# Residue-level notes on a three-helix minibinder against a haloacid dehalogenase-like hydrolase domain protein

The target is a haloacid dehalogenase-like hydrolase domain protein from unclassified Bacteriovorax. The site poses a mixed chemical problem. Its helices present many glutamates, which call for positive charge, but greasy leucine, isoleucine and tyrosine side chains lie between them, and exposed backbone and amide groups at the edges need hydrogen-bonding partners. A binder has to satisfy all three without paying for one with another.

Every structure and every outcome below is computed; nothing here has been measured.

Target sequence: MKKYFLSLALLGAIQVKAKTKDLWVYFDLGNTVINVKDKNNFDYFSGSKTYISRLKSLGYKIGVISNIPESFGQTHLEKLETLKNYISSKWSGSESFDWEVFDKIYLPLSNSELKPAPVLYKRAIVENQLKKAVFISETEKEVIAAQELGFAGHVFDDQSHQLYIPIEELEEYIELNSQIGDISIL

Starting binder sequence: MDIELTPEQEARFEELIRLLDDRLERILAEIDRRFEERLAAARASGSEEAIEAVKGRYERMTQRNRDQNGWKDDYKRKALMERFAAAQ

Modelled complex:
Amino acid sequence: MKKYFLSLALLGAIQVKAKTKDLWVYFDLGNTVINVKDKNNFDYFSGSKTYISRLKSLGYKIGVISNIPESFGQTHLEKLETLKNYISSKWSGSESFDWEVFDKIYLPLSNSELKPAPVLYKRAIVENQLKKAVFISETEKEVIAAQELGFAGHVFDDQSHQLYIPIEELEEYIELNSQIGDISIL
Amino acid sequence: MDIELTPEQEARFEELIRLLDDRLERILAEIDRRFEERLAAARASGSEEAIEAVKGRYERMTQRNRDQNGWKDDYKRKALMERFAAAQ
């Protein structure tokens, strides 16, 4: 990606298909990706599915860091299945929800792990091998917690239907703002 | 919400704010440096469309960083203080 200022004829055909960005975009789910304001009629926020699909095609790794009730299950797999069933039971959007786009899904194992507690963010950092990342959520306290641990942050305005960070600006934003892997963190 | 910081904890919190503000200022300075570089390239191209795109991009980047990393803002500062106090 550093070479996008160079002639595509020089490098484009050789490098474009193989490039991964080595960057992570983590999303909250409720009222960030999925509009859950109507408790019986879940749908994507306008443009969210397309945005995430475009990130994936550009070589980003996509993750979820989502709070769920402790009662959703004992294990990660049980909690994830309960979450998927819950969303499916309320889903009324014209586009189906795409779970397969997410490279990682982080769910609290207990109420002590709920965001903004640091555990889920730290787990994501370690498992992604200290790669730079942004965390996106409508909940400012949760974004602040991620930023304290070195994530770039973006507070999503779920009232205005605004897009996330424009894709053409996203890589530079993460490069400037993410401190993950830096020795001066915290 | 969190109103029970000791004077020592308050001093540590203010140092955190100062360090975060210093970081924001460094990021904004780097944005300005990149803006000047890319604006010069756009002007050399002769394209008004390229010039306007560069101006718009870096204006948005500046504003986004002030919005997302402005830890001295009253509400953002308060949210950070609440988390700081809870971790004590």
């Amino acid at each position: 990606m550093k070479k996008y200022f160079l002639s595509l004829a020089l490098l484009g055909a050789i490098q474009v298909k193989a490039k991964t960005k080595d960057l992570w975009v983590y999303f909250d789910l409720g009222n960030t990706v999925i509009n859950v304001k109507d408790k019986n009629n879940f749908d994507y926020f306008s443009g969210s599915k397309t945005y995430i699909s475009r990130l994936k095609s550009l070589g980003y790794k996509i993750g979820v860091i989502s709070n769920i009730p402790e009662s959703f299950g004992q294990t990660h797999l049980e909690k994830l299945e309960t979450l998927k069933n819950y969303i499916s039971s309320k889903w009324s959007g014209s586009e189906s929800f795409d779970w397969e786009v997410f490279d990682k899904i982080y769910l609290p194992l207990s109420n002590s792990e709920l965001k903004p507690a640091p555990v889920l963010y730290k787990r994501a950092i370690v498992e992604n091998q200290l790669k730079k990342a942004v965390f996106i959520s409508e909940t400012e306290k949760e974004v602040i917690a991620a930023q304290e641990l070195g994530f770039a942050g973006h507070v999503f305005d779920d009232q205005s239907h605004q897009l996330y960070i424009p894709i053409e600006e996203l890589e530079e934003y993460i490069e400037l703002n993410s401190q993950i892997g830096d020795i001066s963190i915290l | 919400m969190d109103i029970e910081l000791t004077p020592e904890q308050e001093a540590r919190f203010e140092e955190l704010i100062r360090l975060l503000d210093d970081r924001l200022e460094r990021i904004l300075a780097e944005i300005d440096r990149r803006f000047e570089e890319r604006l010069a390239a756009a002007r050399a191209s002769g394209s008004e469309e390229a010039i306007e795109a560069v101006k718009g991009r870096y204006e948005r980047m500046t504003q986004r960083n002030r919005d997302q990393n402005g830890w001295k803002d009253d509400y953002k500062r308060k949210a950070l203080m609440e988390r700081f106090a809870a971790a004590q």

The 88-residue binder uses three helices. Helix 1 lies along target residues Glu172, Leu176 and Asn177. Helix 2 crosses Glu168, Glu169 and Tyr173 and reaches Gln147 and Val155. A loop and helix 3 cover Glu140, Lys141, Ile144 and Glu148. The starting design is the first baseline.

## 1. Arg64Met

This step makes one substitution, Arg64Met, in binder helix 2. Binding by the variant is predicted to resemble that of the baseline, which stays unchanged. Arg64 lies against target Ile165 and Tyr173 and forms a salt bridge with target Glu169. Met64 gives up the charge but still touches Ile165 and Glu169. A plausible reading is that a long, flexible, greasy side chain compensates here for the lost salt bridge.

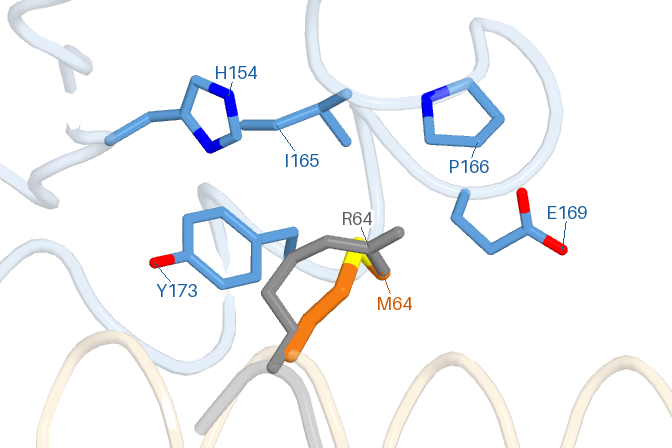
Close-up of Arg64Met, with the old side chain in gray, the new one in orange and target residues His154, Ile165, Pro166, Glu169 and Tyr173 in blue. Throughout, dashed lines are the polar contacts of just the one model drawn; the text goes by what most predictions agree on, which may be fewer bonds.

## 2. Arg34Val, Leu80Asn and Arg83Tyr

Three substitutions come together: Arg34Val in helix 1, and Leu80Asn and Arg83Tyr in helix 3. The combination seems to diminish predicted affinity greatly, and the baseline stays. Arg34 pairs with target Glu172, whereas Val34 keeps only the contact with Leu176. Leu80 rests on target Glu148, and Arg83 forms a salt bridge with that same glutamate; neither replacement holds a steady target contact. The binder also shifts on the target. Lost charge pairing probably contributes, but the three effects cannot be separated.

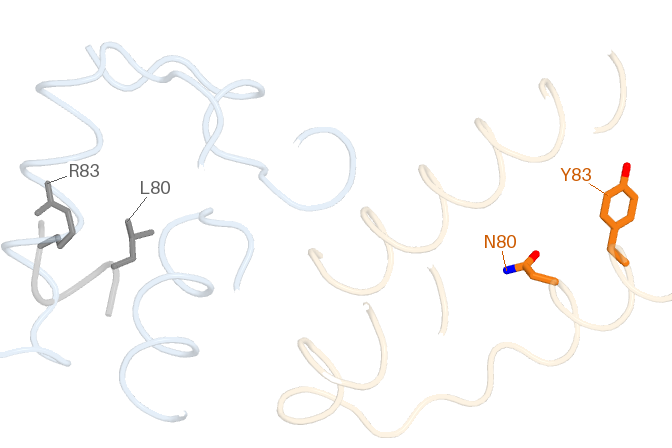
Close-up of Arg83Tyr and Leu80Asn, with the old binder laid onto the new pose; no target residue is close enough to be drawn.

## 3. Arg34His and Tyr75His

Arg34His in helix 1 is paired with Tyr75His in helix 3. With both in place, the complex is predicted to form far less readily, so the baseline is kept. In the baseline, Arg34 pairs with target Glu172 and Tyr75 lies against target Glu140. The model does not settle on a trustworthy placement for the variant, so its new contacts cannot be read. Histidine is shorter than arginine and mostly uncharged at neutral pH, which may matter beside Glu172, but the pair leaves the blame undivided.

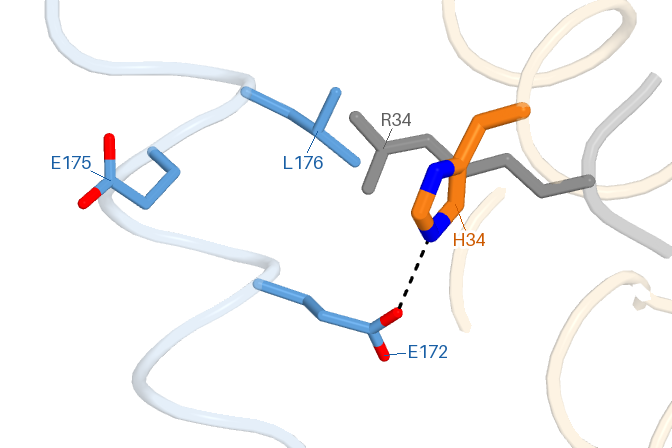
Close-up of Arg34His with target residues Glu172, Glu175 and Leu176.

## 4. Tyr58Asn, Asp73Glu and Arg83Asn

This step combines Tyr58Asn in helix 2, Asp73Glu in the loop and Arg83Asn in helix 3. With all three in place, predicted binding is stronger than for the baseline, and they are carried forward together. Tyr58 loses its hydrogen bond to target Glu172, and Asn58 finds no steady partner. Residue 73 has no steady target contact before or after. Arg83 gives up its salt bridge with target Glu148, while Asn83 only grazes Pro116, Lys141, Ile144, Ala145 and Glu148. Contacts are mostly lost, so they do not explain the gain, nor show which substitution brings it.

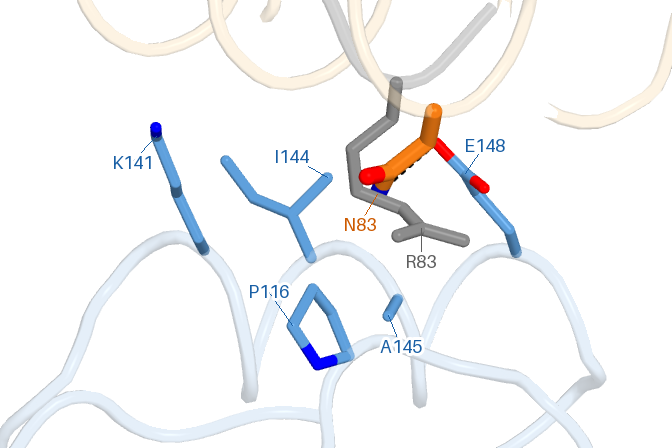
Close-up of Arg83Asn with target residues Pro116, Lys141, Ile144, Ala145 and Glu148.

## 5. Glu30Leu

Glu30Leu replaces an acid in helix 1 with a greasy residue. Its predicted effect on binding is null, and the baseline stays. Both side chains rest on target Leu176, although Arg34 loses its own contact with that leucine in the variant. Leucine suits a greasy neighbor in principle, but Glu30 already covers the same spot, which may be why nothing is gained.

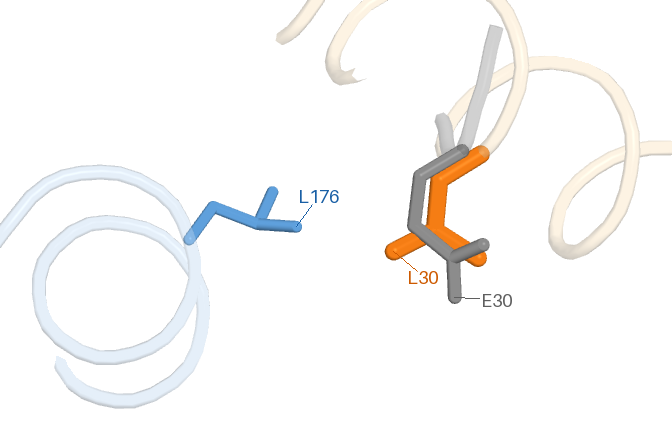
Close-up of Glu30Leu with target residue Leu176.

## 6. Arg23Lys

Arg23Lys exchanges one positive side chain for another in helix 1. According to the prediction, it makes the binder no better or worse at holding the target, and the baseline stays. Arg23 bonds through its side chain to the backbone of target Asn177 and lies against Gln179. Lys23 keeps both contacts and adds a hydrogen bond to Gln179. The likely reason for the tie is that either long, polar side chain can serve this edge.

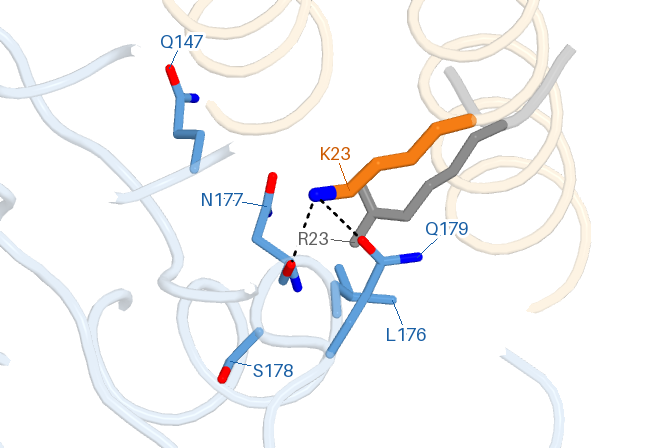
Close-up of Arg23Lys with target residues Gln147, Leu176, Asn177, Ser178 and Gln179.

## 7. Arg34Phe

Arg34Phe is made alone in helix 1. Binding by this variant is predicted to trail that of the baseline by a wide margin, and the baseline stays. Arg34 both pairs with target Glu172 and rests on Leu176. Phe34 keeps the leucine contact but has no charge to offer the glutamate. Greasy contact apparently does not make up for the missing salt bridge.

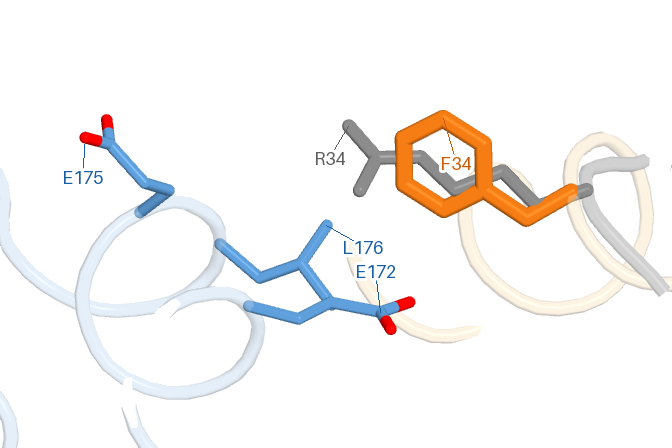
Close-up of Arg34Phe with target residues Glu172, Glu175 and Leu176.

## 8. Gln68Met

Gln68Met falls near the end of helix 2. It seems to leave predicted affinity intact, and the baseline stays. The backbone of residue 68 bonds to target Gln147 in both versions. The Gln68 side chain also bonds to the backbone of target Val155; Met68 loses that bond but spreads over Gly153, His154 and Val155. The added greasy contact may offset the lost hydrogen bond.

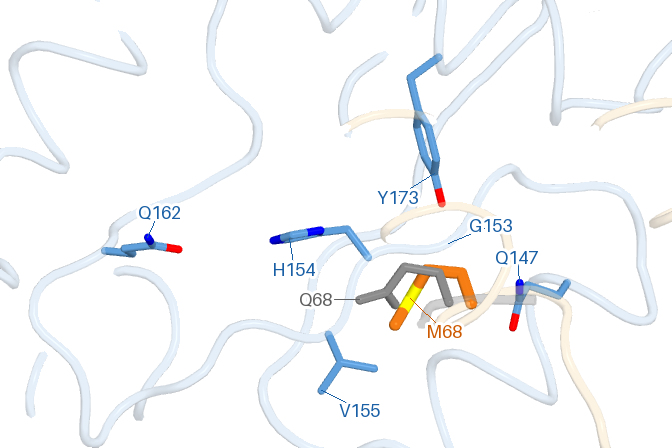
Close-up of Gln68Met with target residues Gln147, Gly153, His154, Val155, Gln162 and Tyr173.

## 9. Trp71Arg

Trp71Arg changes the loop between helices 2 and 3. With it, the complex is predicted to form more readily, and Arg71 enters the baseline. Trp71 lies against target Ile144 and Gln147. Arg71 leaves them for a salt bridge with Glu140, a hydrogen bond to Gln162 and contact with Val155. The new charge pairing is a reasonable explanation for the gain.

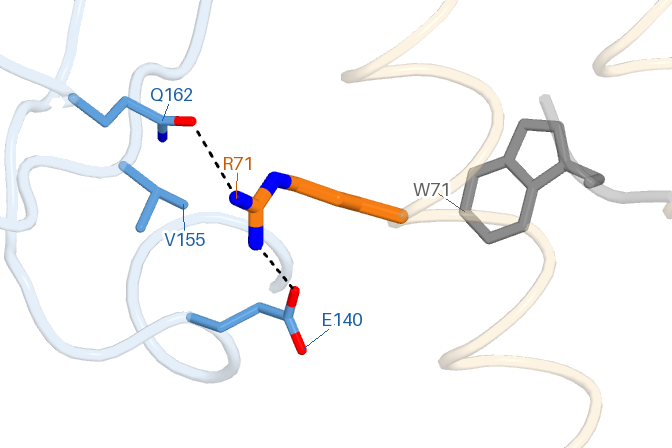
Close-up of Trp71Arg, with the old binder laid onto the new pose, and target residues Glu140, Val155 and Gln162.

## 10. Arg34Val and Met61Ser

Arg34Val in helix 1 is joined by Met61Ser in helix 2. With both in place, predicted binding is far weaker than for the baseline, which stays. Arg34 now pairs with target Glu172 and Glu175, while Val34 makes only slight contact with Glu172. Met61 covers Glu169, Glu172 and Tyr173; the small, polar Ser61 has no steady target contact. Lost charge and lost greasy cover are both plausible causes, and this pair does not separate them.

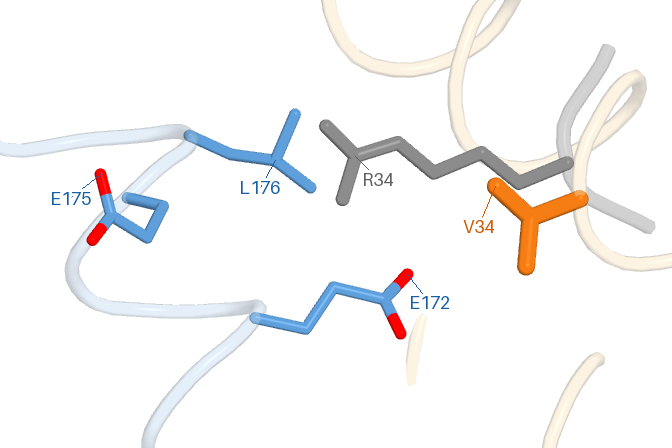
Close-up of Arg34Val with target residues Glu172, Glu175 and Leu176.

## 11. Arg34Gln

Arg34Gln keeps a polar side chain but removes its charge. Its predicted effect on binding is unfavorable, a plain loss, and the baseline stays. Gln34 still lies against target Glu172, but the salt bridges with Glu172 and Glu175 are gone. This fits the view that the positive charge, beyond mere contact, matters at position 34.

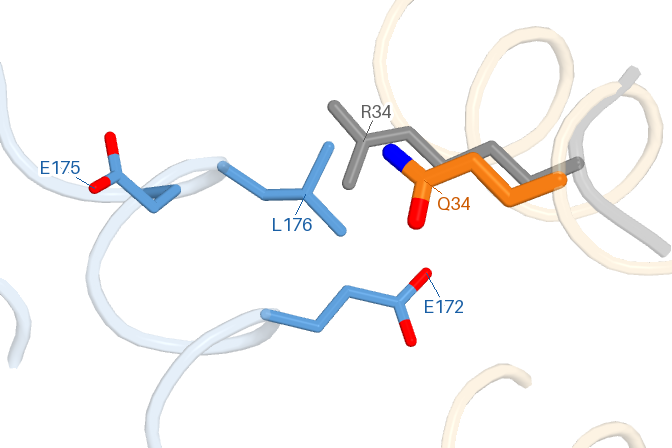
Close-up of Arg34Gln with target residues Glu172, Glu175 and Leu176.

## 12. Arg34Tyr

Arg34Tyr puts an aromatic ring with a hydroxyl at the same helix 1 position. According to the prediction, it makes the binder far worse at holding the target, and the baseline stays. Tyr34 forms a hydrogen bond to target Glu172 and touches Leu176, yet both salt bridges vanish and the binder shifts. Ile27 and Glu30 lose Leu176 as well. A neutral hydrogen bond seems a poor substitute for the charge.

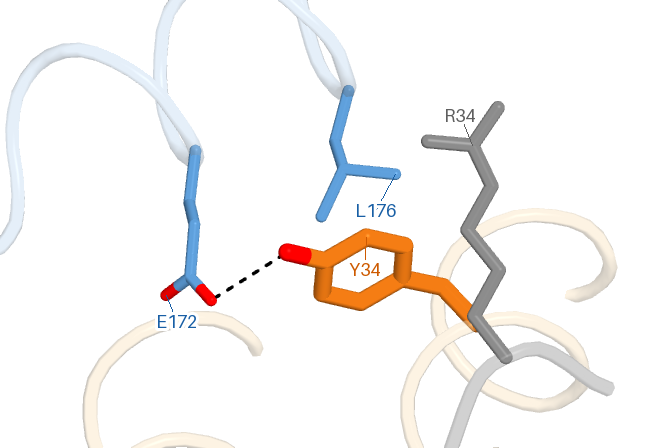
Close-up of Arg34Tyr, with the old binder laid onto the new pose, and target residues Glu172 and Leu176.

## 13. Arg23Tyr and Arg60Lys

Arg23Tyr in helix 1 is combined with Arg60Lys in helix 2. Binding by the double variant is predicted to trail that of the baseline by far, and the baseline stays. Arg23 bonds to the backbone of target Asn177, but Tyr23 only brushes Asn177 and Gln179. Arg60 pairs with target Glu169, while Lys60 touches it without a salt bridge. Nearby Arg57 also loses its contacts with Glu168 and Glu169. Weaker polar pairing is the likely theme, with the shares unknown.

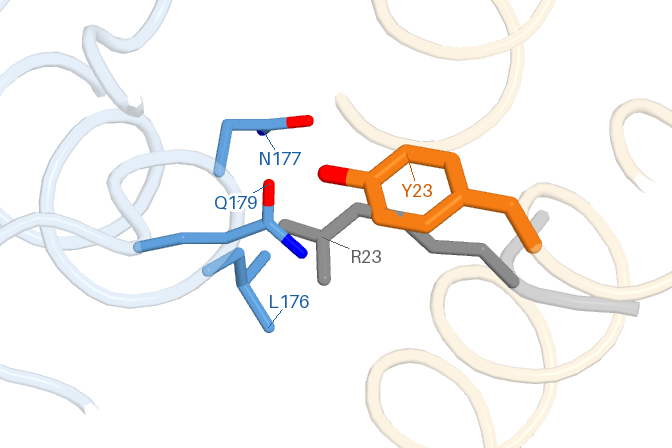
Close-up of Arg23Tyr with target residues Leu176, Asn177 and Gln179.

## 14. Arg60Tyr, Arg64Pro and Tyr75Trp

Arg60Tyr and Arg64Pro alter helix 2, and Tyr75Trp alters helix 3. Together they seem to diminish predicted affinity greatly, and the baseline stays. Arg60 and Arg64 both pair with target Glu169, and Tyr75 lies against Lys141 and Ile144. The variant has no reliable predicted placement, so its contacts say little. Proline commonly disrupts helices, which makes Arg64Pro a suspect, though not a proven one.

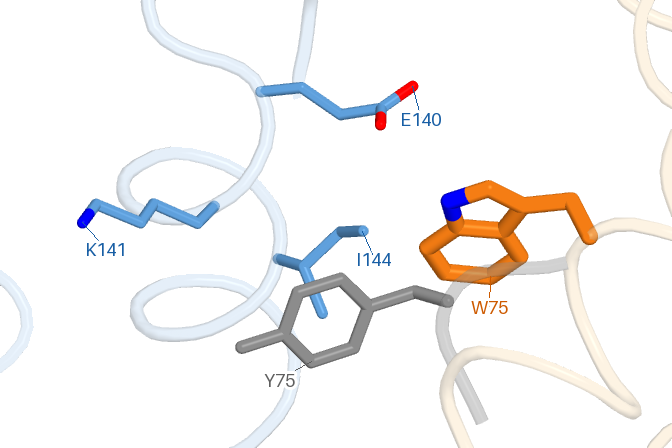
Close-up of Tyr75Trp, with the variant laid onto the earlier design's pose, and target residues Glu140, Lys141 and Ile144.

## 15. Arg57Asn

Arg57Asn shortens a helix 2 side chain and removes its charge. The complex is predicted to form less readily, a plain loss, and the baseline stays. Arg57 bonds to the backbone of target Glu168, lies against Glu169 and pairs with Glu172. Asn57 has only faint contact with Glu169 and Glu172. It is probably too short, and lacks the charge, to do the same work.

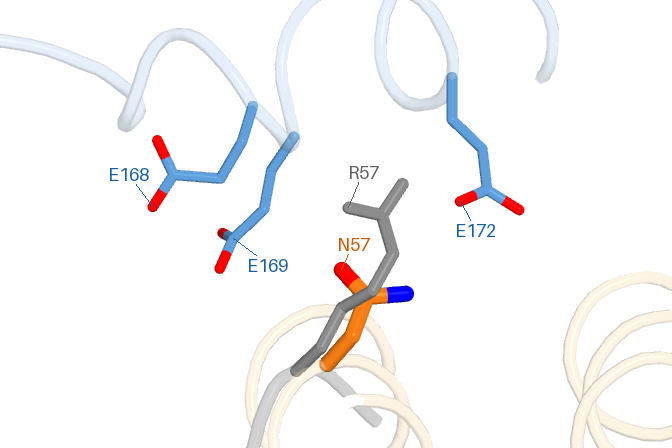
Close-up of Arg57Asn with target residues Glu168, Glu169 and Glu172.

## 16. Arg71Tyr and Lys72Asp

Two neighboring loop residues change: Arg71Tyr and Lys72Asp. With both in place, predicted binding is stronger than for the baseline, and both are carried forward. Arg71 gives up its salt bridge with target Glu140 and its bond to Gln162; Tyr71 lies against Ile144 instead. Lys72 loses contact with Gln147, and Asp72 gains no steady one. Gln68 regains its bonds to Gln147 and the backbone of Val155. The contacts do not settle why the exchange pays, or which substitution is responsible.

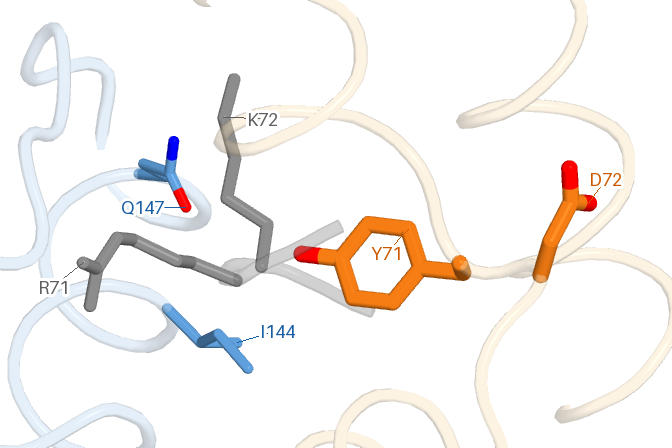
Close-up of Arg71Tyr and Lys72Asp, with the old binder laid onto the new pose, and target residues Ile144 and Gln147.

## 17. Asn69His

Asn69His sits at the end of helix 2. Its predicted effect on binding is strongly unfavorable, and the baseline stays. Asn69 hydrogen-bonds to target Gln147 and Asn177; His69 has no steady target contact. The backbone bond from Gln68 to Gln147 disappears too. The larger ring probably cannot replace the compact amide here.

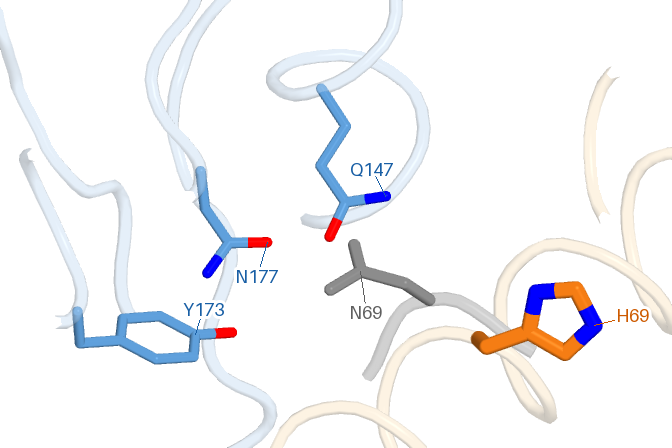
Close-up of Asn69His with target residues Gln147, Tyr173 and Asn177.

## 18. Lys76Leu

Lys76Leu replaces a positive side chain in helix 3 with a greasy one. According to the prediction, it makes the binder far worse at holding the target, and the baseline stays. Lys76 rests on target Glu140 and pairs with it. The variant's placement is not dependable enough to read new contacts, but leucine certainly cannot supply the lost charge.

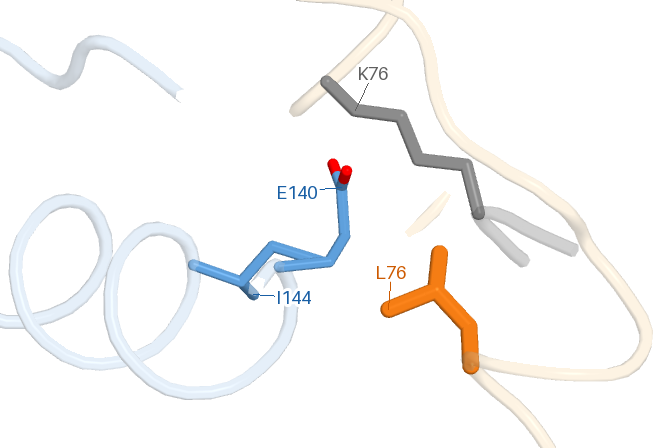
Close-up of Lys76Leu, with the variant laid onto the earlier design's pose, and target residues Glu140 and Ile144.

## The resulting design

The best design overall is the baseline from step 16. It carries Tyr58Asn, Trp71Tyr, Lys72Asp, Asp73Glu and Arg83Asn, and is predicted to bind far better than the starting design.

Final binder sequence: MDIELTPEQEARFEELIRLLDDRLERILAEIDRRFEERLAAARASGSEEAIEAVKGRNERMTQRNRDQNGYDEDYKRKALMENFAAAQ

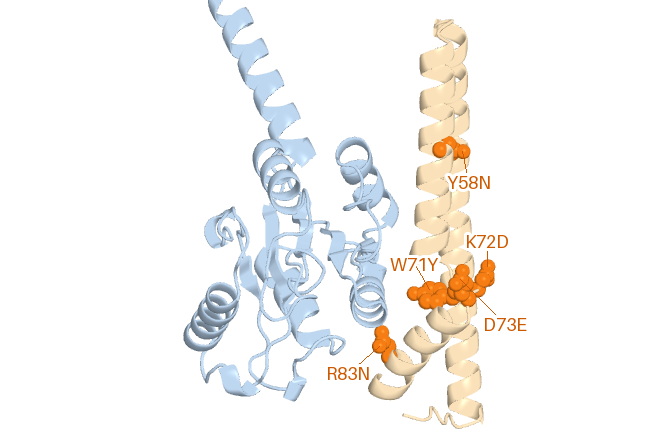
The whole final complex, with the target in pale blue, the binder in pale orange and the side chains that differ from the start as orange spheres.

## What this target wants from a binder

The predictions favor positive charge facing the target's glutamates. Position 34 is the clearest case: valine, histidine, phenylalanine, glutamine and tyrosine all fare worse, and the three tested alone show that neither greasy contact nor a neutral hydrogen bond suffices. Arginine at 57 and lysine at 76 also appear important, each on the evidence of one replacement. Arg60 probably helps by pairing with Glu169, but it was changed only in combinations.

Position 69 favors asparagine over histidine. Position 23 accepts arginine or lysine, while tyrosine is doubtful. Some sites are tolerant: methionine serves at 64 and 68, and leucine at 30. Met61 likely gives useful greasy cover, though its loss was tested only alongside that of Arg34.

In the loop, arginine improves on tryptophan at 71, and tyrosine together with Asp72 improves further. The gain that came with Asn58, Glu73 and Asn83 likewise belongs to the group. Both cases warn against judging a design by its number of contacts. What to avoid is clearer: neutralizing the arginine at 34 or 57 or the lysine at 76, and, more tentatively, placing proline within helix 2.